Mutating an antibody Fv against serine peptidase inhibitor, Kazal type 4

The target is serine peptidase inhibitor, Kazal type 4, from ray-finned fish: MSTGVLLFGLLLLLTSGAEGSYGSTRTPVCAELAEILACPMNLAPVCGSDGNTYANECLLCVERLRTKSEILITRDGGC

The starting Fv, numbered sequentially along each chain: VH: QVQLQQSDAELVKPGASVKISCKASGYNFTSSSMHWAKQKPEQGLEWIGYIDPSNGDTKYNEKFKGKATLTADKSSSTAYMQLNSLTSEDSAVYFCKRFRKNHWGQGTTLTVSS VL: DIQMTQSPASLSVSVGETVTITCRASENVHHVLAWYQQKQGKSPQLLVYAADVLKDGVPSRFSGSGSGTQYSLKINSLQSEDFGSYYCQHTLDYPWTFGGGTRLEIK

Folding the sequences together gives this model.
């Protein structure tokens, strides 16, 4: 997925430079949300739609589970 | 419906080996790693390691390298842990547990006695 | 390795009291921490996961809290069926480690 590219960046959904949030936003793959799971040890930071940097996608999934929030990944890498 | 059925308690002599089994049912055996833990009353719970049944990959706690060997048989949906060169320090209850789920075997008591 | 230091090692308390058990991790475990209850002769049973999410079917008198390196399990209005041992475990990085356990005895 291209960084900063909208799903269809061509739709001009740009507001205050927010186009990146749509073009790179994705739903995290949380294999199981019913009970906490072990996280893999890989360092692969992601930026959450809540503005937080997570050390990897698994830790973002833990936060979704804890808060019952629909946190999306707005970009690969830290915020 | 998920069940992890472990083999019966063992009473063995020092120096012997034992192989503890953990038969899985109610889920796709190769879709999830099988973990093992040791529990002694005085020392609590210790993680031993895991095996990935899909490819046979293992990872061990350094404390148990050389002591424990983990294997899996896909055709019988059964994971195994072999413990070698048994001493009284190996007397414990051993559990299997599915990765990322709250599914535990019932425990297998090992007693090493001269 | 991430070390889990659990306290107290044992407690003797009366029904109706409030109990708090703590676990300290040697490094941040990012809420990837579970609490288990274990009855004599049984496998551990999950009470709380993700540090503060109560497993379905667990009585609401149990609650988890904490972040970073400090986590707690609280039992309000203790009942006679709550006796047993309690363990925390992190599952963030290998090796997974458990706290040393807390034996809870009812007076």
């Amino acid at each position: 997925m291209s960084t900063g590219v909208l799903l269809f960046g061509l739709l001009l959904l740009l507001t205050s430079g927010a186009e990146g949030s749509y073009g790179s936003t994705r739903t995290p793959v949380c294999a199981e949300l019913a009970e906490i799971l072990a996280c893999p040890m890989n360092l692969a930071p992601v930026c959450g739609s809540d503005g937080n940097t997570y050390a990897n996608e698994c830790l973002l999934c833990v936060e979704r589970l804890r808060t019952k929030s629909e946190i999306l990944i707005t970009r690969d890498g830290g915020c | 419906q998920v069940q992890l059925q472990q083999s019966d308690a063992e009473l063995v002599k020092p120096g012997a080996s034992v192989k503890i089994s953990c038969k899985a049912s109610g889920y796709n055996f190769t879709s999830s790693s099988m973990h093992w833990a040791k529990q002694k009353p005085e020392q609590g719970l210790e993680w031993i390691g895991y095996i990935d049944p899909s490819n046979g990959d293992t990872k061990y706690n350094e404390k148990f390298k050389g002591k424990a060997t983990l294997t899996a048989d896909k055709s019988s949906s059964t994971a195994y842990m072999q413990l070698n060169s048994l001493t009284s320090e190996d007397s414990a209850v051993y559990f299997c547990k599915r990765f990322r789920k709250n599914h535990w075997g019932q425990g297998t008591t090992l007693t090493v006695s001269s | 390795d991430i070390q889990m230091t659990q306290s107290p090692a044992s407690l003797s308390v009366s029904v109706g009291e409030t109990v708090t058990i703590t676990c300290r991790a040697s490094e941040n475990v990012h809420h990837v921490l579970a609490w288990y209850q274990q009855k004599q002769g049984k496998s551990p049973q999950l009470l709380v996961y993700a540090a503060d999410v109560l497993k379905d079917g667990v009585p609401s008198r149990f609650s988890g809290s904490g972040s970073g390196t400090q986590y707690s399990l609280k039992i309000n209005s203790l009942q006679s069926e709550d006796f047993g041992s309690y363990y925390c475990q992190h599952t963030l990085d290998y090796p997974w480690t458990f706290g040393g356990g807390t034996r809870l005895e009812i007076k």

All structures and binding outcomes here are computed predictions, with no measurements behind them.

Round 1 changes heavy-chain lysine 101 to proline in CDR-H3 and light-chain threonine 91 to alanine in CDR-L3. The lysine grazes target Glu35 and Leu37, while the threonine rests on target Ala38 and shares a backbone hydrogen bond with Cys39. The pair is predicted to be affinity-neutral, so the starting design remains the incumbent, the best so far. Light-chain Ala91 keeps both interactions, which apparently do not need threonine's side chain. Heavy-chain Phe99 also gains target Leu37, and heavy-chain Arg100 engages target Glu35.

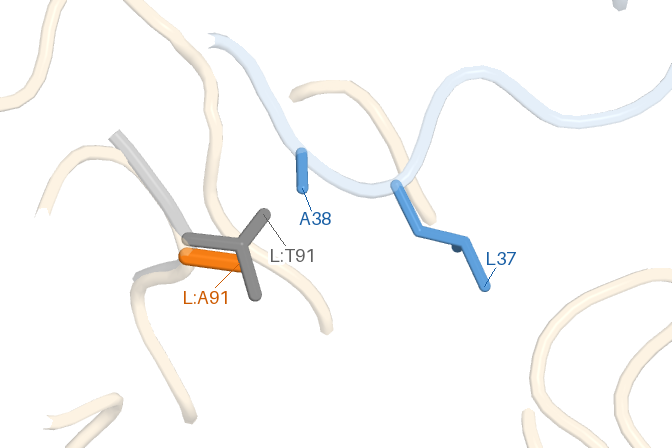
Light-chain threonine 91 to alanine beside target Leu37 and Ala38, with the old side chain gray, the new one orange and target residues blue. These views use one predicted model apiece and draw its polar contacts as dashes; the description keeps to bonds found in a majority of the models.

Round 2 takes light-chain histidine 30 to leucine in CDR-L1 and valine 53 to tyrosine in CDR-L2. The old residues lie against target Leu59 and Arg66, respectively. Carrying these mutations, the Fv is expected to bind far more weakly than the incumbent. No reliable pose emerges, so it is unclear which of these contacts with the target's helix is the sensitive one.

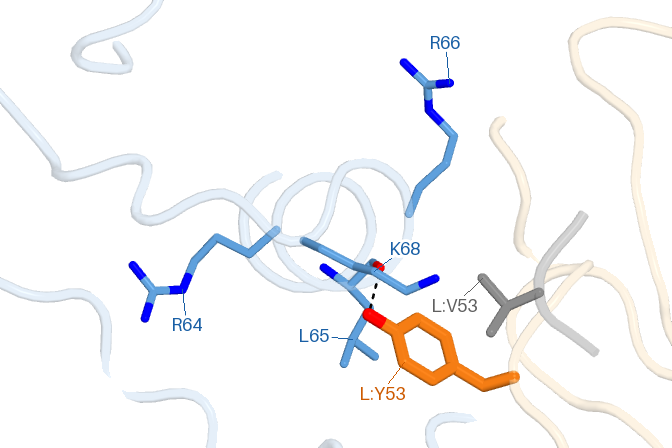
Light-chain valine 53 to tyrosine, with target Arg64, Leu65, Arg66 and Lys68.

Round 3 combines heavy-chain arginine 100 to lysine and lysine 101 to proline with light-chain leucine 92 to phenylalanine. The heavy-chain pair skims the target between Glu32 and Ala38, and the leucine brushes target Cys39, Pro40, Met41 and Leu59. Benchmarked against the incumbent, the variant ranks about equally for predicted binding. Heavy-chain Lys100 meets target Glu32 and light-chain Phe92 settles on target Met41 and Leu59, but the closer contact brings no net gain.

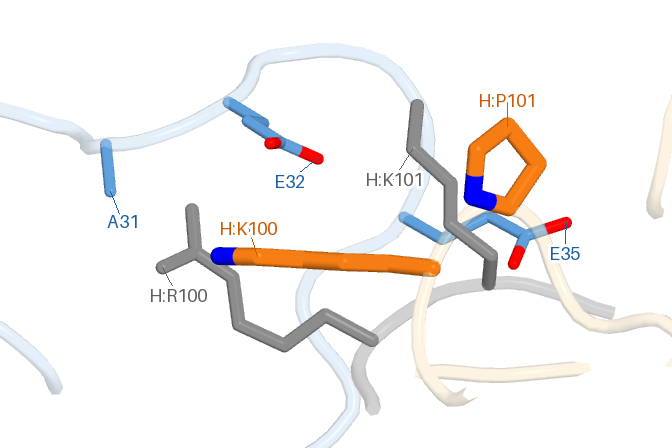
Heavy-chain arginine 100 to lysine and lysine 101 to proline near target Glu32 and Glu35, with the old binder overlaid on the new pose.

Round 4 changes heavy-chain arginine 100 to glutamine and asparagine 102 to isoleucine, plus light-chain aspartate 52 to phenylalanine. The heavy-chain residues hardly reach the target, whereas the CDR-L2 aspartate forms a salt bridge with target Arg66. Modeling suggests that the combination loosens binding versus the incumbent. There is no trustworthy pose, but phenylalanine cannot supply the aspartate's charge, making the lost bridge a plausible cause.

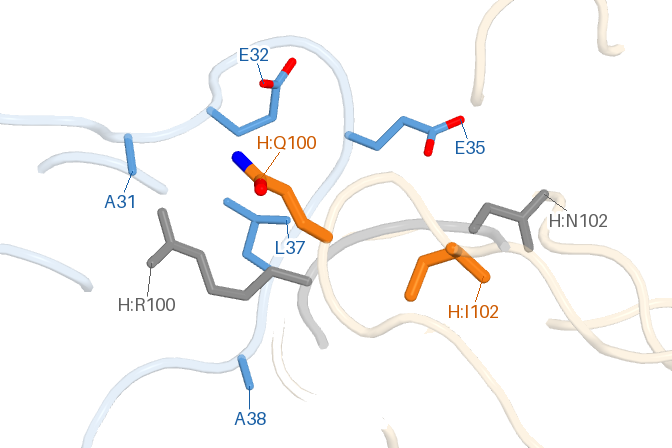
Heavy-chain arginine 100 to glutamine and asparagine 102 to isoleucine, overlaid on the earlier pose near target Glu32, Glu35 and Leu37.

Round 5 turns light-chain tyrosine 49 to phenylalanine and alanine 50 to serine. The framework tyrosine hydrogen-bonds to the backbone of target Ala34 and leans on Glu35; the alanine grazes target Ile36, Val62 and Arg66. Set against the incumbent, this is predicted to be an equivalent binder. Light-chain Phe49 loses the hydrogen bond but reaches target Leu65, and the serine contacts target Arg66, so losses and gains may cancel.

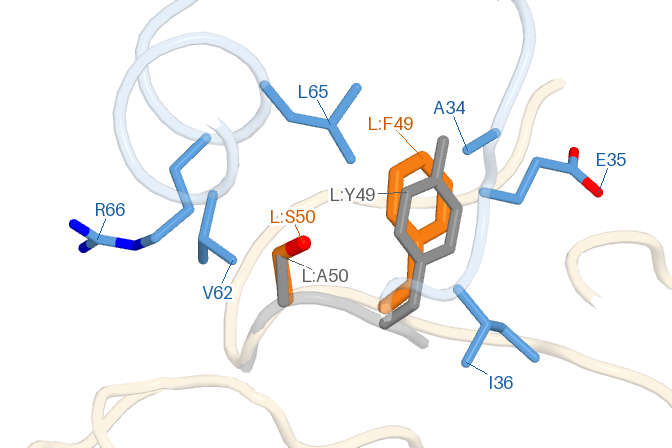
Light-chain tyrosine 49 to phenylalanine and alanine 50 to serine, with target Ala34, Glu35, Leu65 and Arg66.

Round 6 brings heavy-chain phenylalanine 99 to tryptophan, heavy-chain asparagine 102 to glutamate and light-chain threonine 91 to arginine. The phenylalanine and threonine both touch target Ala38, and the asparagine just reaches target Glu35. The computed complex appears as stable as the incumbent's. The tryptophan adds target Ile36, the glutamate finds no steady partner, and the arginine adds target Leu37 while keeping the backbone bond to Cys39. Extra bulk seems tolerated here without being rewarded.

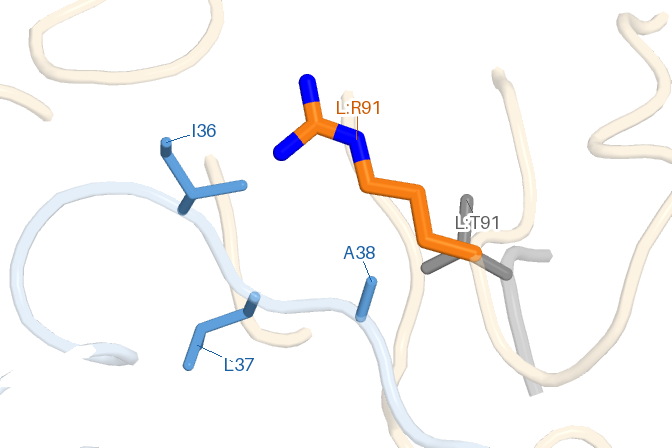
Light-chain threonine 91 to arginine, with target Ile36, Leu37 and Ala38.

Round 7 pairs light-chain threonine 91 to isoleucine with leucine 92 to phenylalanine. The threonine holds target Ala38 and Cys39, and the leucine sits loosely along the same target loop. The predicted classification is strongly affinity-reducing. The variant cannot be placed with confidence, and the contacts offer no explanation: this phenylalanine, and both smaller and larger residues at light-chain 91, appear in earlier neutral variants.

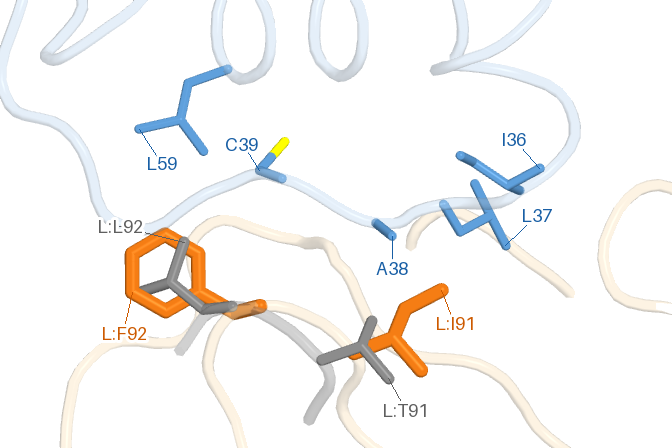
Light-chain threonine 91 to isoleucine and leucine 92 to phenylalanine, with target Ile36 through Cys39 and Leu59.

Round 8 mutates light-chain aspartate 52 to tyrosine, aspartate 93 to asparagine and tyrosine 94 to leucine. The first pairs with target Arg66, the second touches target Met41, and the third has no lasting contact. With these mutations, the Fv is predicted to be a much weaker binder than the incumbent. Its pose is uncertain. As in round 4, removing the salt bridge is a suspect, though the CDR-L3 changes could contribute.

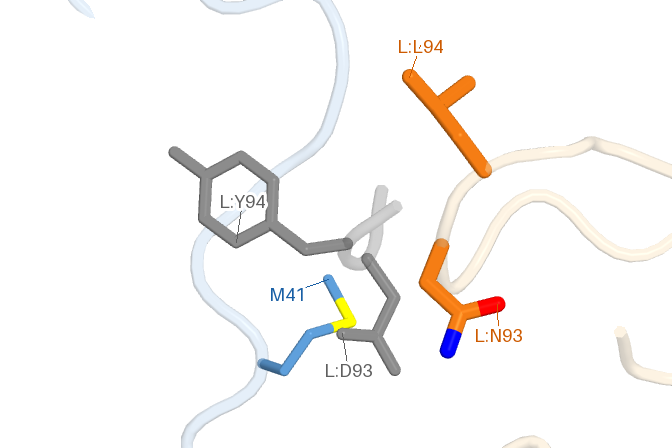
Light-chain aspartate 93 to asparagine and tyrosine 94 to leucine, with target Met41.

Round 9 tries heavy-chain arginine 100 to asparagine with light-chain threonine 91 to phenylalanine. The arginine only skims the target, while the threonine contacts target Ala38 and Cys39. In predicted binding, the variant ranks level with the incumbent. The asparagine stays peripheral, and the ring covers target Ile36, Leu37 and Ala38. The bond to target Cys39 survives again, suggesting that light-chain 91 contributes mainly through its backbone, although round 7 warns against assuming any side chain will do.

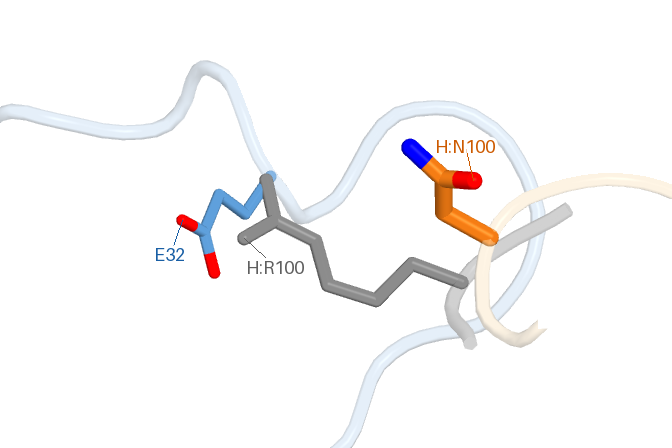
Heavy-chain arginine 100 to asparagine near target Glu32, with the old binder overlaid on the new pose.

Round 10 changes heavy-chain arginine 100 to lysine and light-chain tyrosine 49 to lysine. The arginine's faint contacts include target Glu32, and the tyrosine engages target Ala34 and Glu35. The modeled complex suggests that the pair tightens binding, and it becomes the incumbent. Heavy-chain Lys100 forms a salt bridge with target Glu32. Light-chain Lys49 keeps the hydrogen bond to target Ala34 and lies along Leu37, while heavy-chain Lys101 closes on target Glu35. Flexible, positive side chains plausibly suit this acidic stretch, but neither mutation can take the credit alone.

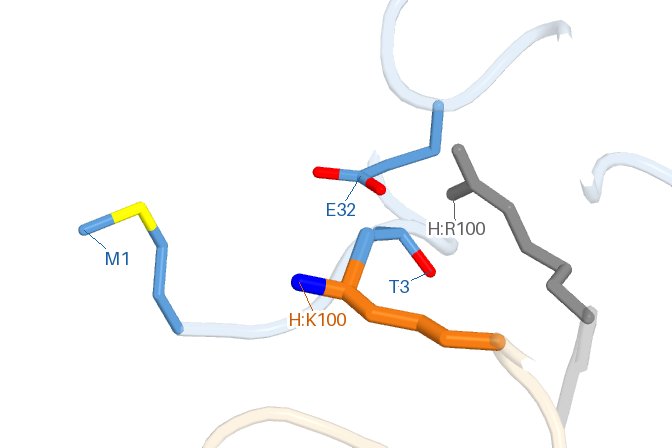
Heavy-chain arginine 100 to lysine near target Met1, Thr3 and Glu32, with the old binder overlaid on the new pose.

Round 11 takes light-chain histidine 30 to phenylalanine, lysine 49 back to tyrosine and leucine 92 to phenylalanine. In the new incumbent, the histidine touches target Leu59, the lysine target Ala34 and Leu37, and the leucine target Cys39 and Met41. The predicted complex appears far less stable than the incumbent's. No dependable pose is found, so blaming the reversal of the lysine would be a guess.

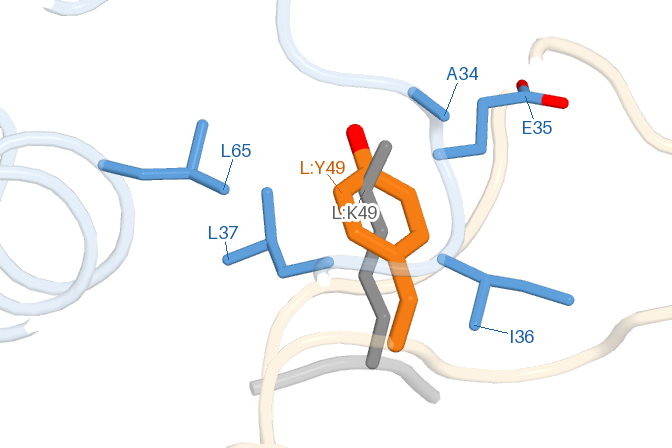
Light-chain lysine 49 to tyrosine, with target Ala34 through Leu37 and Leu65.

Round 12 repeats light-chain lysine 49 to tyrosine, now with heavy-chain phenylalanine 99 to leucine. The lysine contacts target Ala34 and Leu37, and the phenylalanine target Ala38. The computed classification is affinity-neutral, and the incumbent stays. The tyrosine lacks the hydrogen bond but rests on target Leu37 and Leu65, while the leucine shifts to target Ile36. Restoring tyrosine is therefore unlikely to explain round 11 by itself.

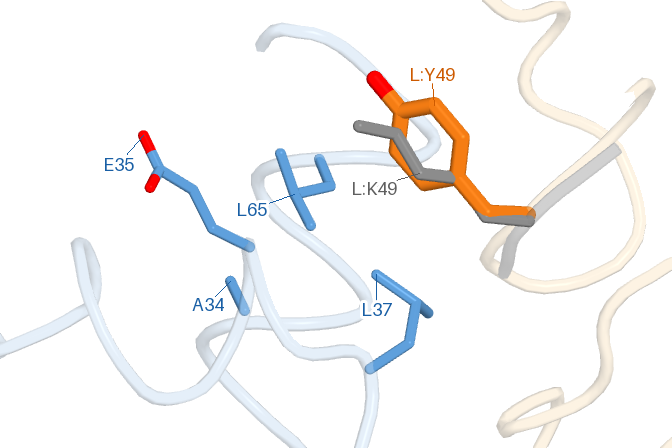
Light-chain lysine 49 to tyrosine, with target Ala34, Glu35, Leu37 and Leu65.

Round 13 combines heavy-chain asparagine 102 to aspartate with light-chain histidine 30 to phenylalanine. The asparagine grazes target Glu35, and the histidine sits on target Leu59. Carrying both, the Fv is expected to bind no differently from the incumbent. The aspartate makes no steady contact, and the phenylalanine keeps target Leu59, so one ring apparently stands in for the other.

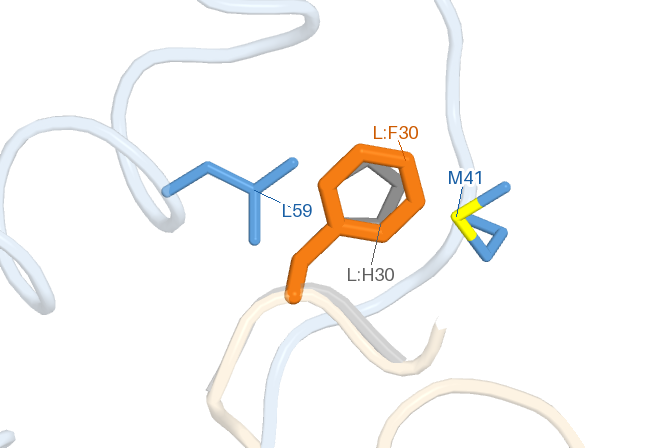
Light-chain histidine 30 to phenylalanine, with target Met41 and Leu59.

Round 14 changes heavy-chain aspartate 52 to glycine in CDR-H2 and light-chain histidine 31 to glutamate in CDR-L1. This aspartate has no stable target contact, while the histidine lies against target Arg66 and hydrogen-bonds to it. Benchmarked against the incumbent, the variant ranks far lower for predicted binding. The glutamate still touches target Arg66, but loses the hydrogen bond and sits close to target Glu63. The bridge from heavy-chain Lys100 to target Glu32 also disappears. Repulsion between the neighboring acids is a likely cause, though the glycine may play a part. An acid placed beside a target arginine also has to suit that arginine's surroundings.

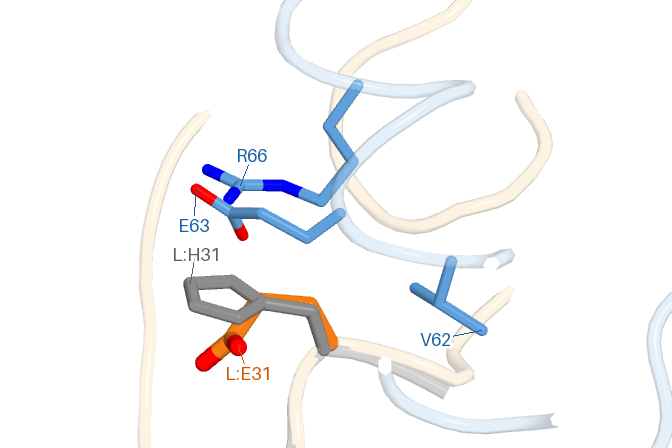
Light-chain histidine 31 to glutamate, with target Val62, Glu63 and Arg66.

Round 15 joins heavy-chain phenylalanine 99 to leucine with light-chain leucine 92 to phenylalanine and aspartate 93 to glycine. Beforehand, the first touches target Ala38, the second Cys39 and Met41, and the third Met41. The modeled complex suggests much tighter binding than the incumbent's, and all three mutations are carried forward. Light-chain Phe92 spreads across target Cys39, Pro40, Met41 and Leu59, and light-chain Gly93 makes a backbone hydrogen bond with target Cys39. Heavy-chain Leu99 meets target Ile36, heavy-chain Lys101 gains a backbone bond to target Glu35, and light-chain Ile2 reaches target Met41. Glycine's flexibility may let CDR-L3 seat the ring on this hydrophobic patch, which would fit the lack of gain from that ring in rounds 3, 7 and 11. No variant isolates the glycine, however.

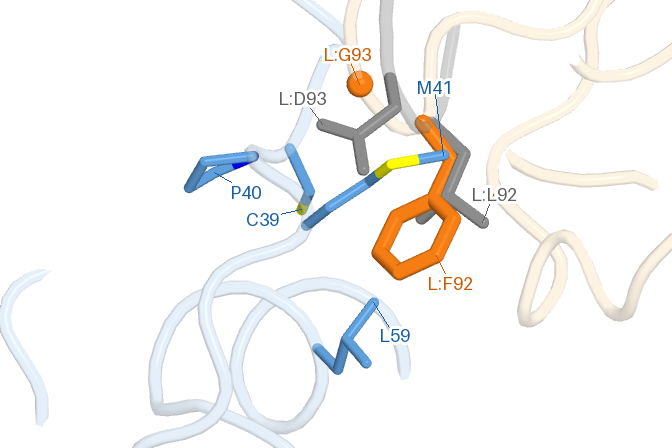
Light-chain leucine 92 to phenylalanine and aspartate 93 to glycine, with target Cys39, Pro40, Met41 and Leu59.

Round 16 mutates light-chain valine 32 to tryptophan and phenylalanine 92 to tyrosine. The CDR-L1 valine lies against target Ala38 and Cys39, next to the patch the phenylalanine covers. Set against the incumbent, the variant is predicted to be a far weaker binder. It yields no convincing pose. The bulky tryptophan may crowd the target loop, or the added hydroxyl may fit poorly in a nonpolar site.

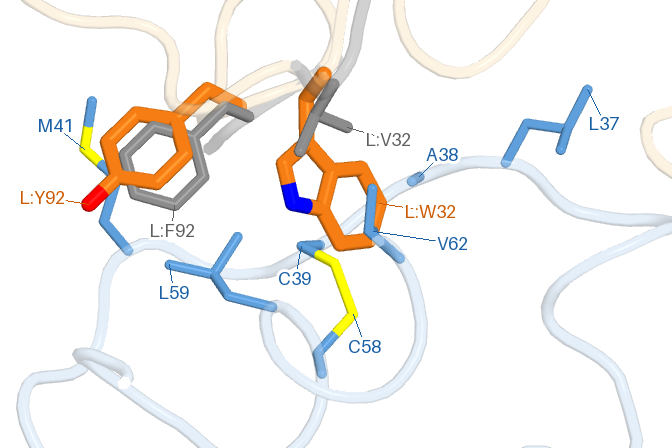
Light-chain valine 32 to tryptophan and phenylalanine 92 to tyrosine, overlaid on the earlier pose near target Ala38, Cys39, Met41 and Leu59.

Round 17 changes light-chain aspartate 52 to tyrosine and phenylalanine 92 to leucine. The aspartate bridges to target Arg66, and the ring covers target Cys39 through Met41 and Leu59. The computed complex appears much less stable than the incumbent's. The tyrosine touches target Arg66 without pairing with its charge, and light-chain His31 loses its hydrogen bond to that arginine. The leucine gives up target Pro40 and Leu59. Both sites probably contribute, in unknown shares.

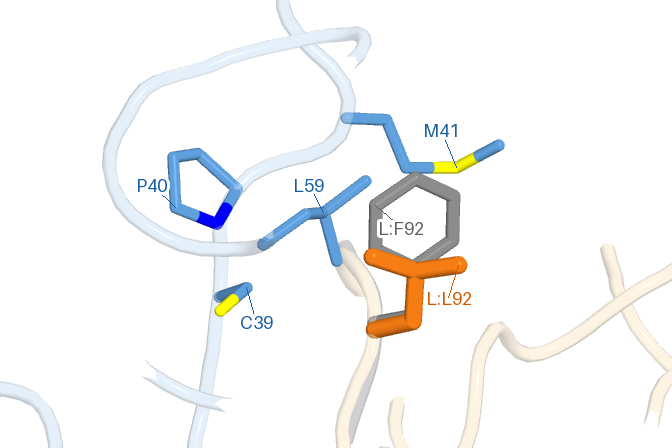
Light-chain phenylalanine 92 to leucine, with target Cys39, Pro40, Met41 and Leu59.

The best design overall comes from round 15 and is predicted to bind far better than the start, with a confidently modeled interface. It carries heavy-chain Leu99 and Lys100 and light-chain Lys49, Phe92 and Gly93: VH: QVQLQQSDAELVKPGASVKISCKASGYNFTSSSMHWAKQKPEQGLEWIGYIDPSNGDTKYNEKFKGKATLTADKSSSTAYMQLNSLTSEDSAVYFCKRLKKNHWGQGTTLTVSS VL: DIQMTQSPASLSVSVGETVTITCRASENVHHVLAWYQQKQGKSPQLLVKAADVLKDGVPSRFSGSGSGTQYSLKINSLQSEDFGSYYCQHTFGYPWTFGGGTRLEIK

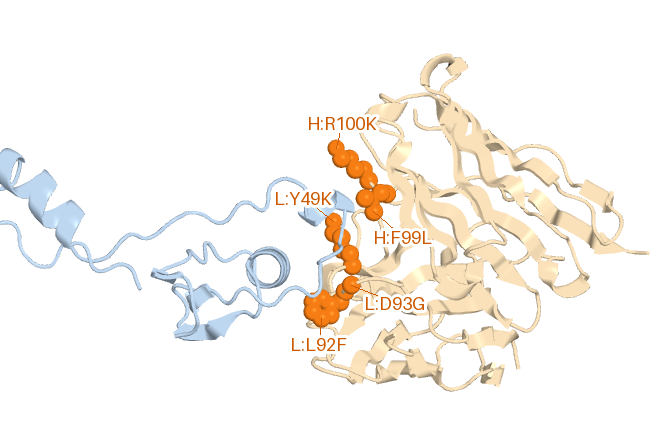
The whole final complex, with the target pale blue, the binder pale orange and side chains that differ from the start as orange spheres.

The predictions favor a binder that grips the target's Leu37 to Met41 loop with backbone hydrogen bonds and nonpolar packing. Light-chain 91 and Gly93 supply the bonds to target Cys39, light-chain Phe92 covers the adjoining hydrophobic patch, and light-chain Val32 and Trp96 rest on target Ala38. On either side, they favor complementary charge. Heavy-chain Lys100 pairs with target Glu32, near heavy-chain Leu99 on target Ile36 and the hydrogen bond from light-chain Lys49 to target Ala34. Light-chain Asp52, supported by His31, holds target Arg66.

They disfavor aromatic replacements for light-chain Asp52, an acid at light-chain 31 beside target Glu63, and light-chain Trp32 together with Tyr92. Larger side chains at light-chain 91 bring no predicted gain. Since every round changes several residues, these preferences apply to combinations, and light-chain Phe92 is best kept with the partners that accompany its predicted gain, light-chain Gly93 and heavy-chain Leu99.